A lysine on a helix of the target, a DUF3783 domain-containing protein from Butyricicoccus, stood out in the site: it offered both a greasy stalk and a positive tip. Around it lay acidic and nonpolar helix residues, short stretches of strand, and a second helix bearing phenylalanines. The binder was a nanobody of 124 residues, numbered sequentially rather than by an antibody scheme. All structures and binding effects described here were computed, not measured.

Target sequence: MQVFLFHVPLKTEKQVAQLLRPYGISVRTISREQYTVPLGVLLGLRKAGRMLPSLGLEFAEPMLLMHGLPDDMVDAVLAQLKAAKISIDLKAITTPTNLEWNAMQMYAELRREREKFFANRK

Starting nanobody: QVQLVESVGGLVQPGDSLRLSCAASGPLSSFRAMAWFRQVPGKEREFVSHITRSGFTFYADSVEGRFTISRDSAKRTVYLQMNTLAPEDTAAYYCAAARRPVLDPGWPGEYDSWGQGTLVTVSS

Here is the predicted structure of the unmutated complex.
């Protein structure tokens, strides 16, 4: 059970790690230098192949990714973030499809989903 | 395809309690979460409360301590117990449900099934 954090201050990373440690959930911040590494490679599920060079671009807002959490652990993460007043709007759960993506692709997809949402909110 | 039907709301006095129910046409286990939202005419839908399939509950700050969400899987029903009602609670209340994990409970787009809404009026 793993949580990846993106564009999160060190203080917030430590707070999240402390909150999630009792659940057996490891917490790791992915630096922007690794944003072009496929998520499955970062998780150790696949061997590194040809990798794109880092662009060094930072996200405009934080992102959180959950891997290998059953439903009750996903609920526990969300409950802990709310109780601690930690606001991270961009969140995702890994799937076989998105494990092939890198963090930049994941970020773009989450932003696109939010934009579609505003466009359809009548 | 699952239908959600809210109970009849009502007109109540400040300080009163009211219980809303939302009947689903299918098993609640098919949803990862169910929620209540409310809307005052001319404003955006406001999150009220959320219950996940594993039983975790979330509340908007404005209702926490006064409202309670619960469910009865045998009756295929989710409830909203509203205590200490005030005029600012006047709104159309909507039941909602999601088949995929809800990572942002306050976001209406997380939910793919919606009831028709029921009016609750708290007199001034």

In the starting model, the nanobody's Arg32 (CDR1) and Arg53 (CDR2) paired with the target's Asp71, while its Phe56 and Phe58 lay along the same helix. In CDR3, Pro101 and Leu103 met the target's strand residues, and Trp107 rested against the target's Phe117 and Phe118. Each variant was made from the working design, the best so far, and replaced it only if predicted to bind better.

## Variant 1: positions 102 and 109

Applied to the working design, Val102 to Met and Gly109 to Val strongly disfavored predicted binding. These CDR3 residues had only grazed the target's Leu78 and Phe117, respectively. The variant could not be placed reliably on the target, and such faint contacts did not explain why.

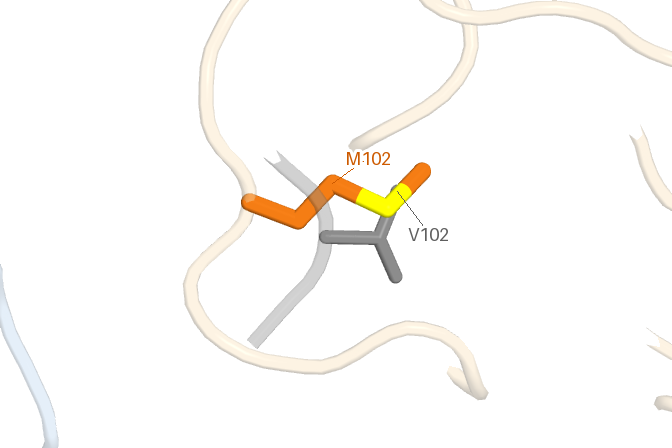
Val102 to Met, with the old side chain gray and the new one orange; target residues, blue in the close-ups, are too distant to be drawn here. Dashes in these pictures mark polar contacts in a single prediction; the text follows the consensus of the predictions, so the two can differ.

## Variant 2: positions 58 and 103

The variant with Phe58 to Tyr and Leu103 to Val looked like a step backward in predicted binding. Phe58 had covered the target's Leu78, Ala79 and Lys82. Leu103 had nestled against the target's Met66, Lys91, Ala92 and Ile93, its backbone hydrogen-bonded to Lys91. No dependable pose emerged; the shorter valine may have underfilled that surface, though the tyrosine could also have contributed.

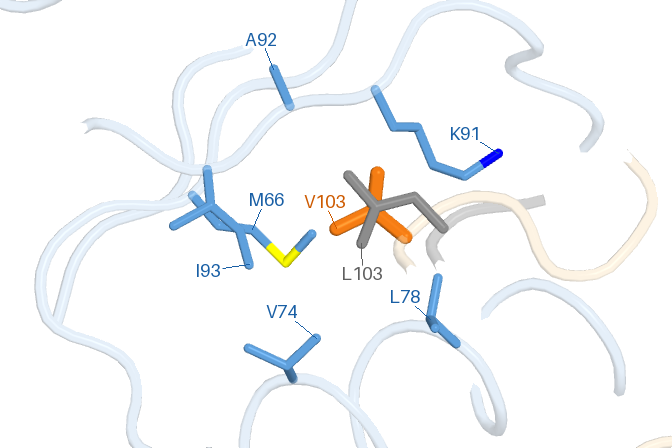
Leu103 to Val, with the target's Met66, Leu78 and Lys91 to Ile93.

## Variant 3: positions 101 and 108

With Pro101 to Arg and Pro108 to Ala, predicted binding went sharply downward. Pro101 had leaned on the target's Ile93, whereas Pro108 had no lasting contact. The variant's position was uncertain. Proline restricts the backbone, so either change might have loosened CDR3.

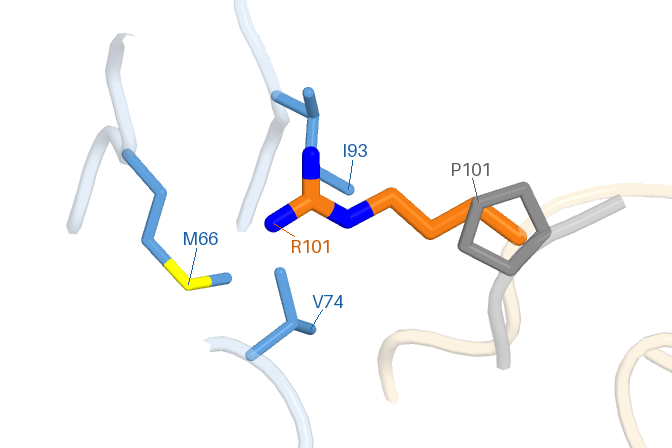
Pro101 to Arg, laid onto the earlier design's pose, with the target's Met66, Val74 and Ile93.

## Variant 4: positions 103 and 108

The model indicated that Leu103 to Val with Pro108 to Leu greatly weakened the interface. Again no credible pose was found. Both Val103 variants had now lost ground, consistent with a need for leucine's reach toward the target's strands, although both Pro108 replacements had also fared badly.

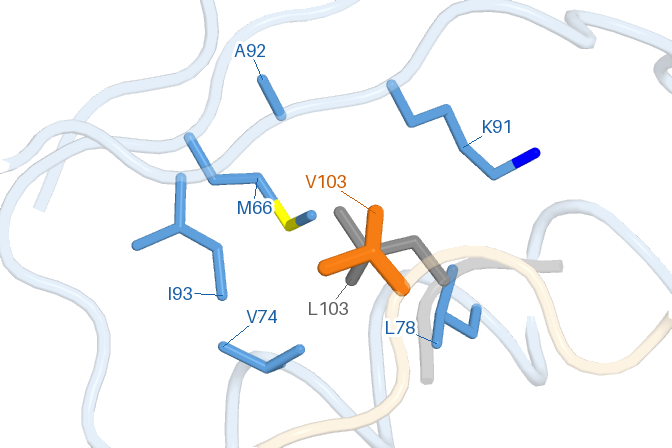
Leu103 to Val, shown among the target's Met66, Val74, Leu78 and Lys91 to Ile93.

## Variant 5: positions 104 and 105

Next to the working design, the variant with Asp104 to Asn and Pro105 to Gln was predicted to bind better. Neither original CDR3 residue had held a steady contact. Asn104 hydrogen-bonded to the target's Lys91 and the backbone of its Asp89, while Gln105 brushed its Leu78. The binder's Arg32 also settled against the target's Asp71.

An amide can donate hydrogen bonds, unlike a carboxylate, and avoids repulsion from a nearby aspartate. That plausibly suited Asn104, though its effect was not isolated. Both changes entered the working design.

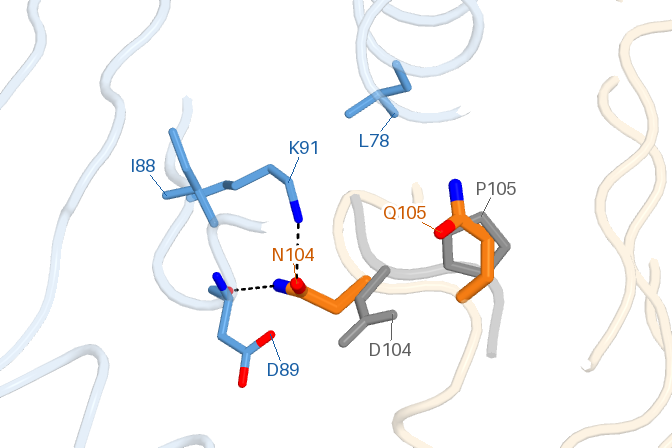
Asp104 to Asn and Pro105 to Gln, with the target's Leu78, Ile88, Asp89 and Lys91.

## Variant 6: positions 56 and 111

In this model, Phe56 to Asp and Tyr111 to Ala appeared to leave the binder far worse at binding. Phe56 had lain over the target's Asp75, Ala76 and Ala79, and Tyr111 had made no persistent contact. The variant lacked a convincing pose. Aspartate probably sacrificed nonpolar cover while bringing like charges together, and losing Tyr111 may have disturbed the loop.

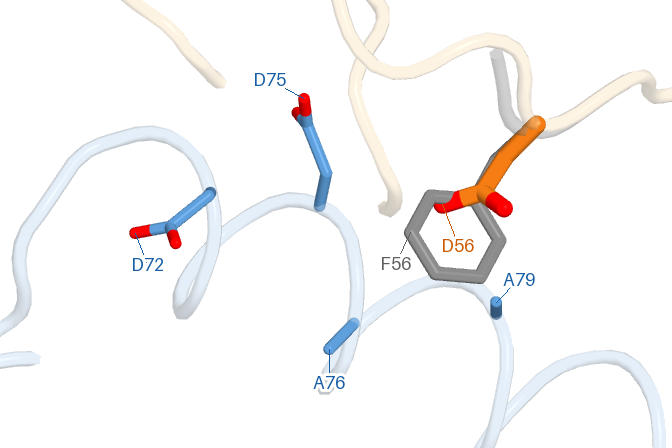
Phe56 to Asp, laid onto the earlier design's pose, with the target's Asp72, Asp75, Ala76 and Ala79.

## Variant 7: positions 58 and 109

Together, Phe58 to Glu and Gly109 to Glu favored predicted binding. In CDR2, Glu58 traded the ring's contacts with the target's Leu78, Ala79 and Lys82 for a salt bridge to that lysine. In CDR3, where glycine had scarcely reached the target's Phe117, Glu109 lay against Phe117 and Arg121 and formed a salt bridge with the arginine. Each acid thus met a positive partner, and both were carried forward.

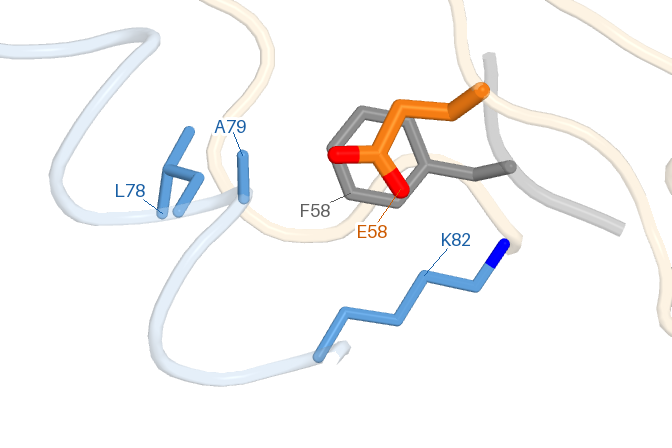
Phe58 to Glu, with the target's Leu78, Ala79 and Lys82.

## Variant 8: positions 56 and 58

The variant with Phe56 to Tyr and Glu58 to Phe looked like a large step backward in predicted binding. Tyr56 still touched the target's Asp75 and Ala76 but lost Ala79. The restored Phe58 covered the target's Leu78 and Ala79 and gave up the salt bridge to Lys82, suggesting that nonpolar contact here was a poor substitute for charge pairing.

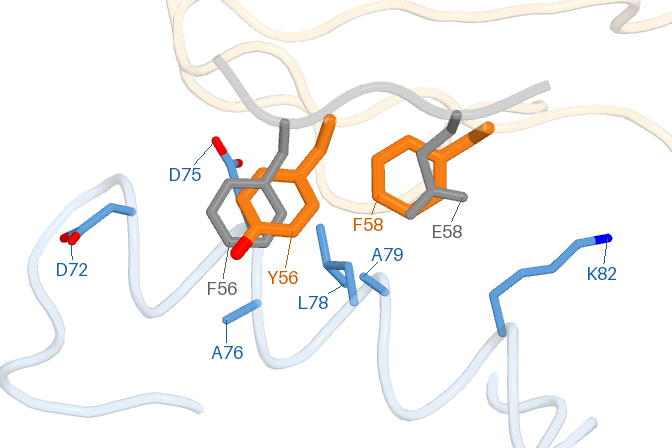
Phe56 to Tyr and Glu58 to Phe, with the target's Asp75, Ala76, Leu78, Ala79 and Lys82.

## Variant 9: positions 56 and 105

With Phe56 to Tyr and Gln105 to Glu, predicted binding moved in no clear direction. Tyr56 kept phenylalanine's contacts, and Glu105 turned a glancing touch on the target's Lys82 into a salt bridge. The binder's Glu58 also rested against that lysine, and its framework Glu44 paired with the target's Arg121. The added contacts brought no evident gain, and neither change was kept. Tyrosine's tolerance here pointed to Phe58 as the likelier liability in variant 8.

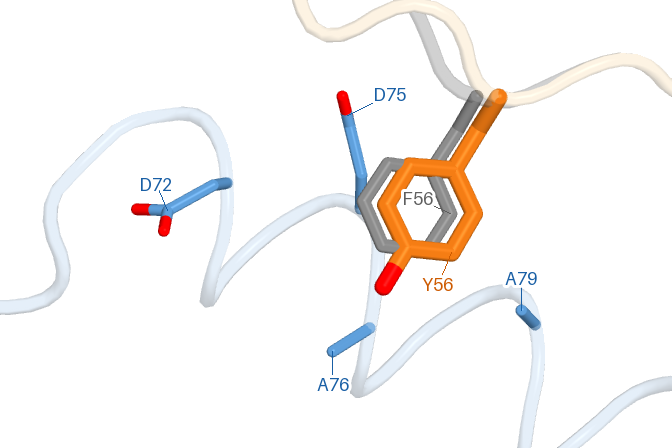
Phe56 to Tyr, with the target's Asp72, Asp75, Ala76 and Ala79.

## Variant 10: positions 58 and 105

By the model's account, Glu58 to Phe with Gln105 to Glu weakened the interface severely. Phe58 regained its original contacts, and Glu105 took over the salt bridge to the target's Lys82. The binder's Pro108 and Glu109 gained contacts with the target's Phe117, but its Arg53 lost the bridge to Asp71, its Ser54 stopped resting on Asp72, and its Asn104 lost the bond to Asp89. An acid at 105 apparently could not replace the one at 58.

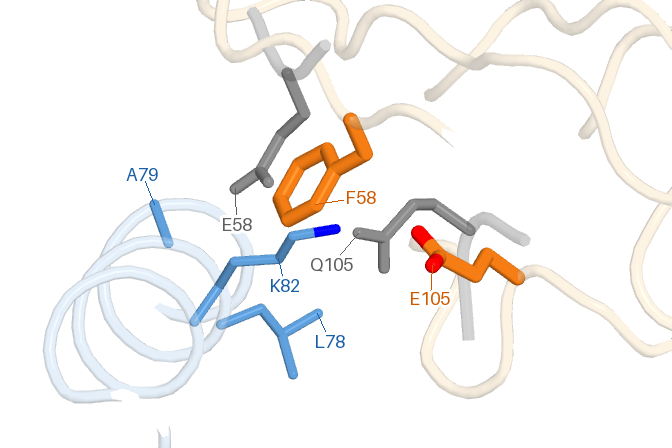
Glu58 to Phe and Gln105 to Glu, with the target's Leu78, Ala79 and Lys82.

## Variant 11: positions 104 and 110

Compared with the working design, the variant with Asn104 to Pro and Glu110 to Gly was expected to bind far worse. It had no trustworthy pose. Proline lacks the amide that could serve Asn104's hydrogen bonds to the target's Asp89 and Lys91. Glu110 had only skimmed the target's Phe117, but glycine may have made CDR3 more flexible.

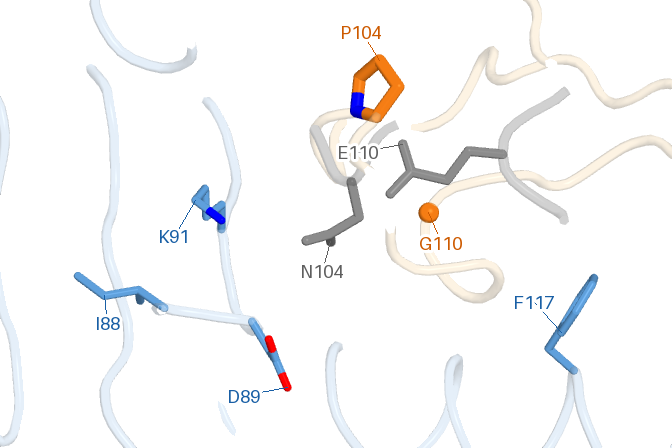
Asn104 to Pro and Glu110 to Gly, with the target's Ile88, Asp89, Lys91 and Phe117.

## Variant 12: positions 56 and 103

Phe56 to Ala and Leu103 to Phe appeared to leave the modelled binder much worse at binding. Ala56 touched only the target's Asp75, abandoning Ala76 and Ala79. Phe103 kept contact with the target's Lys91 and Ala92 and reached Met66 and Leu78, but lost the backbone bond to Lys91. The binder's Asn104 lost its hydrogen bonds, and its Tyr59 lost a backbone bond to the target's Lys82. The bulkier ring may have displaced CDR3 while alanine left the helix uncovered.

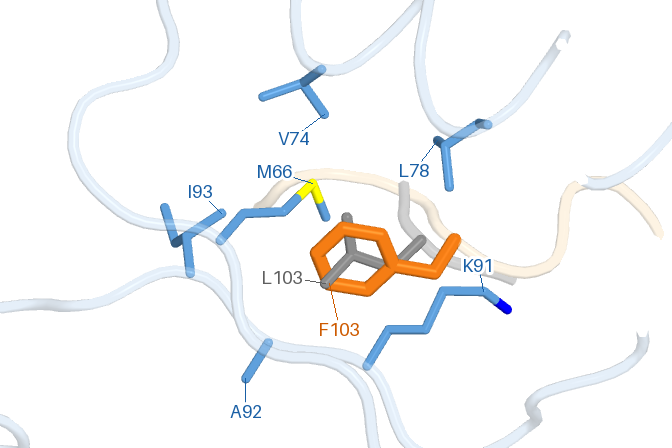
Leu103 to Phe, with the target's Met66, Leu78 and Lys91 to Ile93.

## Variant 13: positions 58 and 104

Applied together, Glu58 to Phe and Asn104 to Asp heavily disfavored predicted binding. These reversions removed the salt bridge to the target's Lys82 and the hydrogen bonds to its Asp89 and Lys91. Phe58 lay on the target's Leu78 and Ala79, while Asp104 found no stable partner. The binder's Trp107 shifted from the target's Asp89 to Arg121, which also paired with the binder's Glu44, without making up the loss. Every return to Phe58 had accompanied a steep decline.

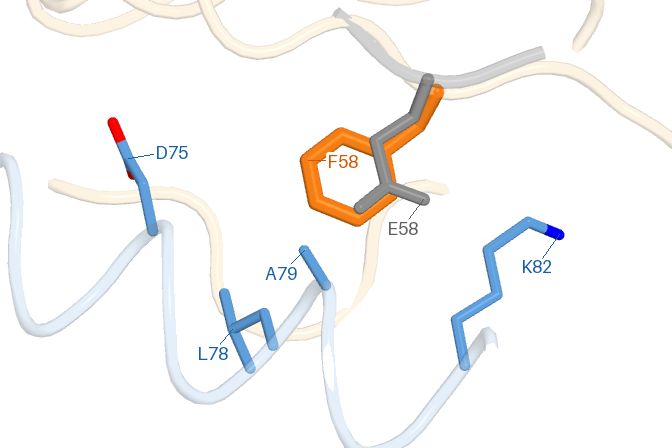
Glu58 to Phe, with the target's Asp75, Leu78, Ala79 and Lys82.

## Variant 14: positions 105 and 110

The variant with Gln105 to Glu and Glu110 to Tyr looked like an improvement in predicted binding. Glu105 lay against the target's Lys82 and formed a salt bridge with it, this time with Glu58 and Phe56 both in place. Tyr110 made no steady contact, where glutamate had grazed the target's Phe117. Since Glu105 had also appeared in neutral variant 9, either Tyr56 had offset it there or Tyr110 helped here indirectly; the contacts did not settle which. Both changes joined the working design.

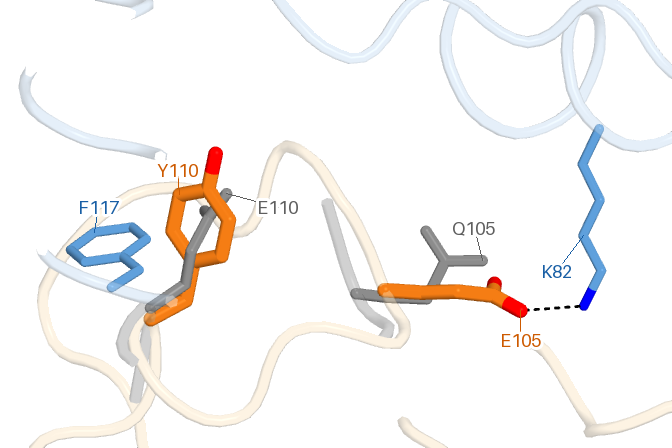
Gln105 to Glu and Glu110 to Tyr, with the target's Lys82 and Phe117.

## Variant 15: positions 54 and 101

With Ser54 to Tyr and Pro101 to Met, predicted binding fell steeply. Ser54 in CDR2 had sat against the target's Asp72 and hydrogen-bonded to its backbone, a close approach that might not accommodate a ring. Methionine, though nonpolar enough for the target's Ile93, lacked proline's rigidity. Without a reliable pose, both explanations remained tentative.

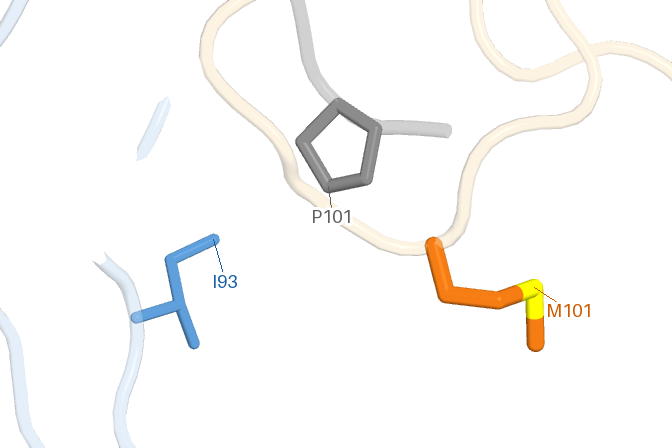
Pro101 to Met, laid onto the earlier design's pose, with the target's Ile93.

## Variant 16: positions 52 and 101

The model suggested that Thr52 to Leu with Pro101 to Lys greatly weakened the interface, and it gave no settled pose. Thr52 in CDR2 had touched and hydrogen-bonded to the target's Asp75, and leucine has no hydroxyl to offer. Arginine, methionine and lysine at 101 had all accompanied large losses, consistent with a structural role for proline, although each came with another change.

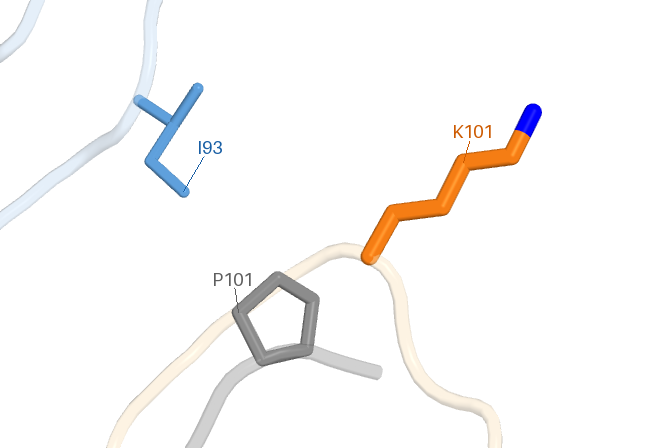
Pro101 to Lys, laid onto the earlier design's pose, with the target's Ile93.

## What the target favored

Variant 14 was the best design overall, with a confidently modelled interface and far better predicted binding than the start. It carried Phe58 to Glu, Asp104 to Asn, Pro105 to Glu (by way of Gln), Gly109 to Glu and Glu110 to Tyr.

Final nanobody: QVQLVESVGGLVQPGDSLRLSCAASGPLSSFRAMAWFRQVPGKEREFVSHITRSGFTEYADSVEGRFTISRDSAKRTVYLQMNTLAPEDTAAYYCAAARRPVLNEGWPEYYDSWGQGTLVTVSS

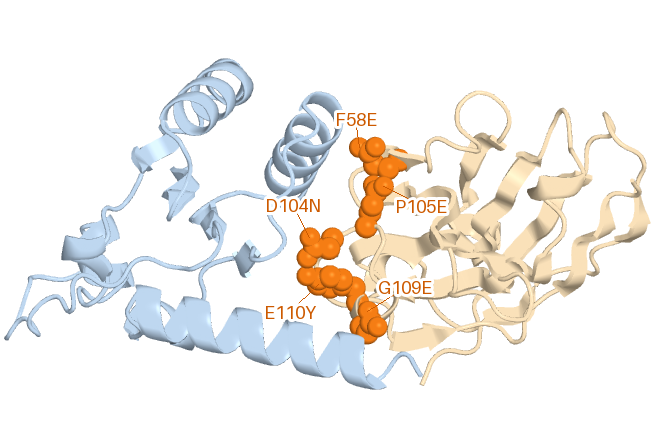
The whole final complex, with the target pale blue, the binder pale orange and the side chains that differ from the start as orange spheres.

The predictions favored matching charges across the site. The target's Lys82 was best met by the binder's Glu58, supported by Glu105, and the target's Arg121 by Glu109. The binder's Arg32 and Arg53 answered the target's Asp71, and its Arg100 the target's Glu113, although those arginines were never varied. Small hydroxyl side chains at 52 and 54 suited the target's Asp75 and Asp72, and a neutral amide at 104 suited its Asp89 and Lys91.

For nonpolar contact, the predictions favored an aromatic ring at 56 over the helix alanines, proline at 101 beside the target's Ile93, and leucine at 103 against its strand. The binder's Trp107, also never varied, covered the target's Phe117 and Phe118. With the caution that all changes came in pairs, the predictions argued against a ring at 58, a small or acidic residue at 56, bulk at 52 or 54, valine or phenylalanine at 103, aspartate or proline at 104, and replacing the prolines at 101 and 108.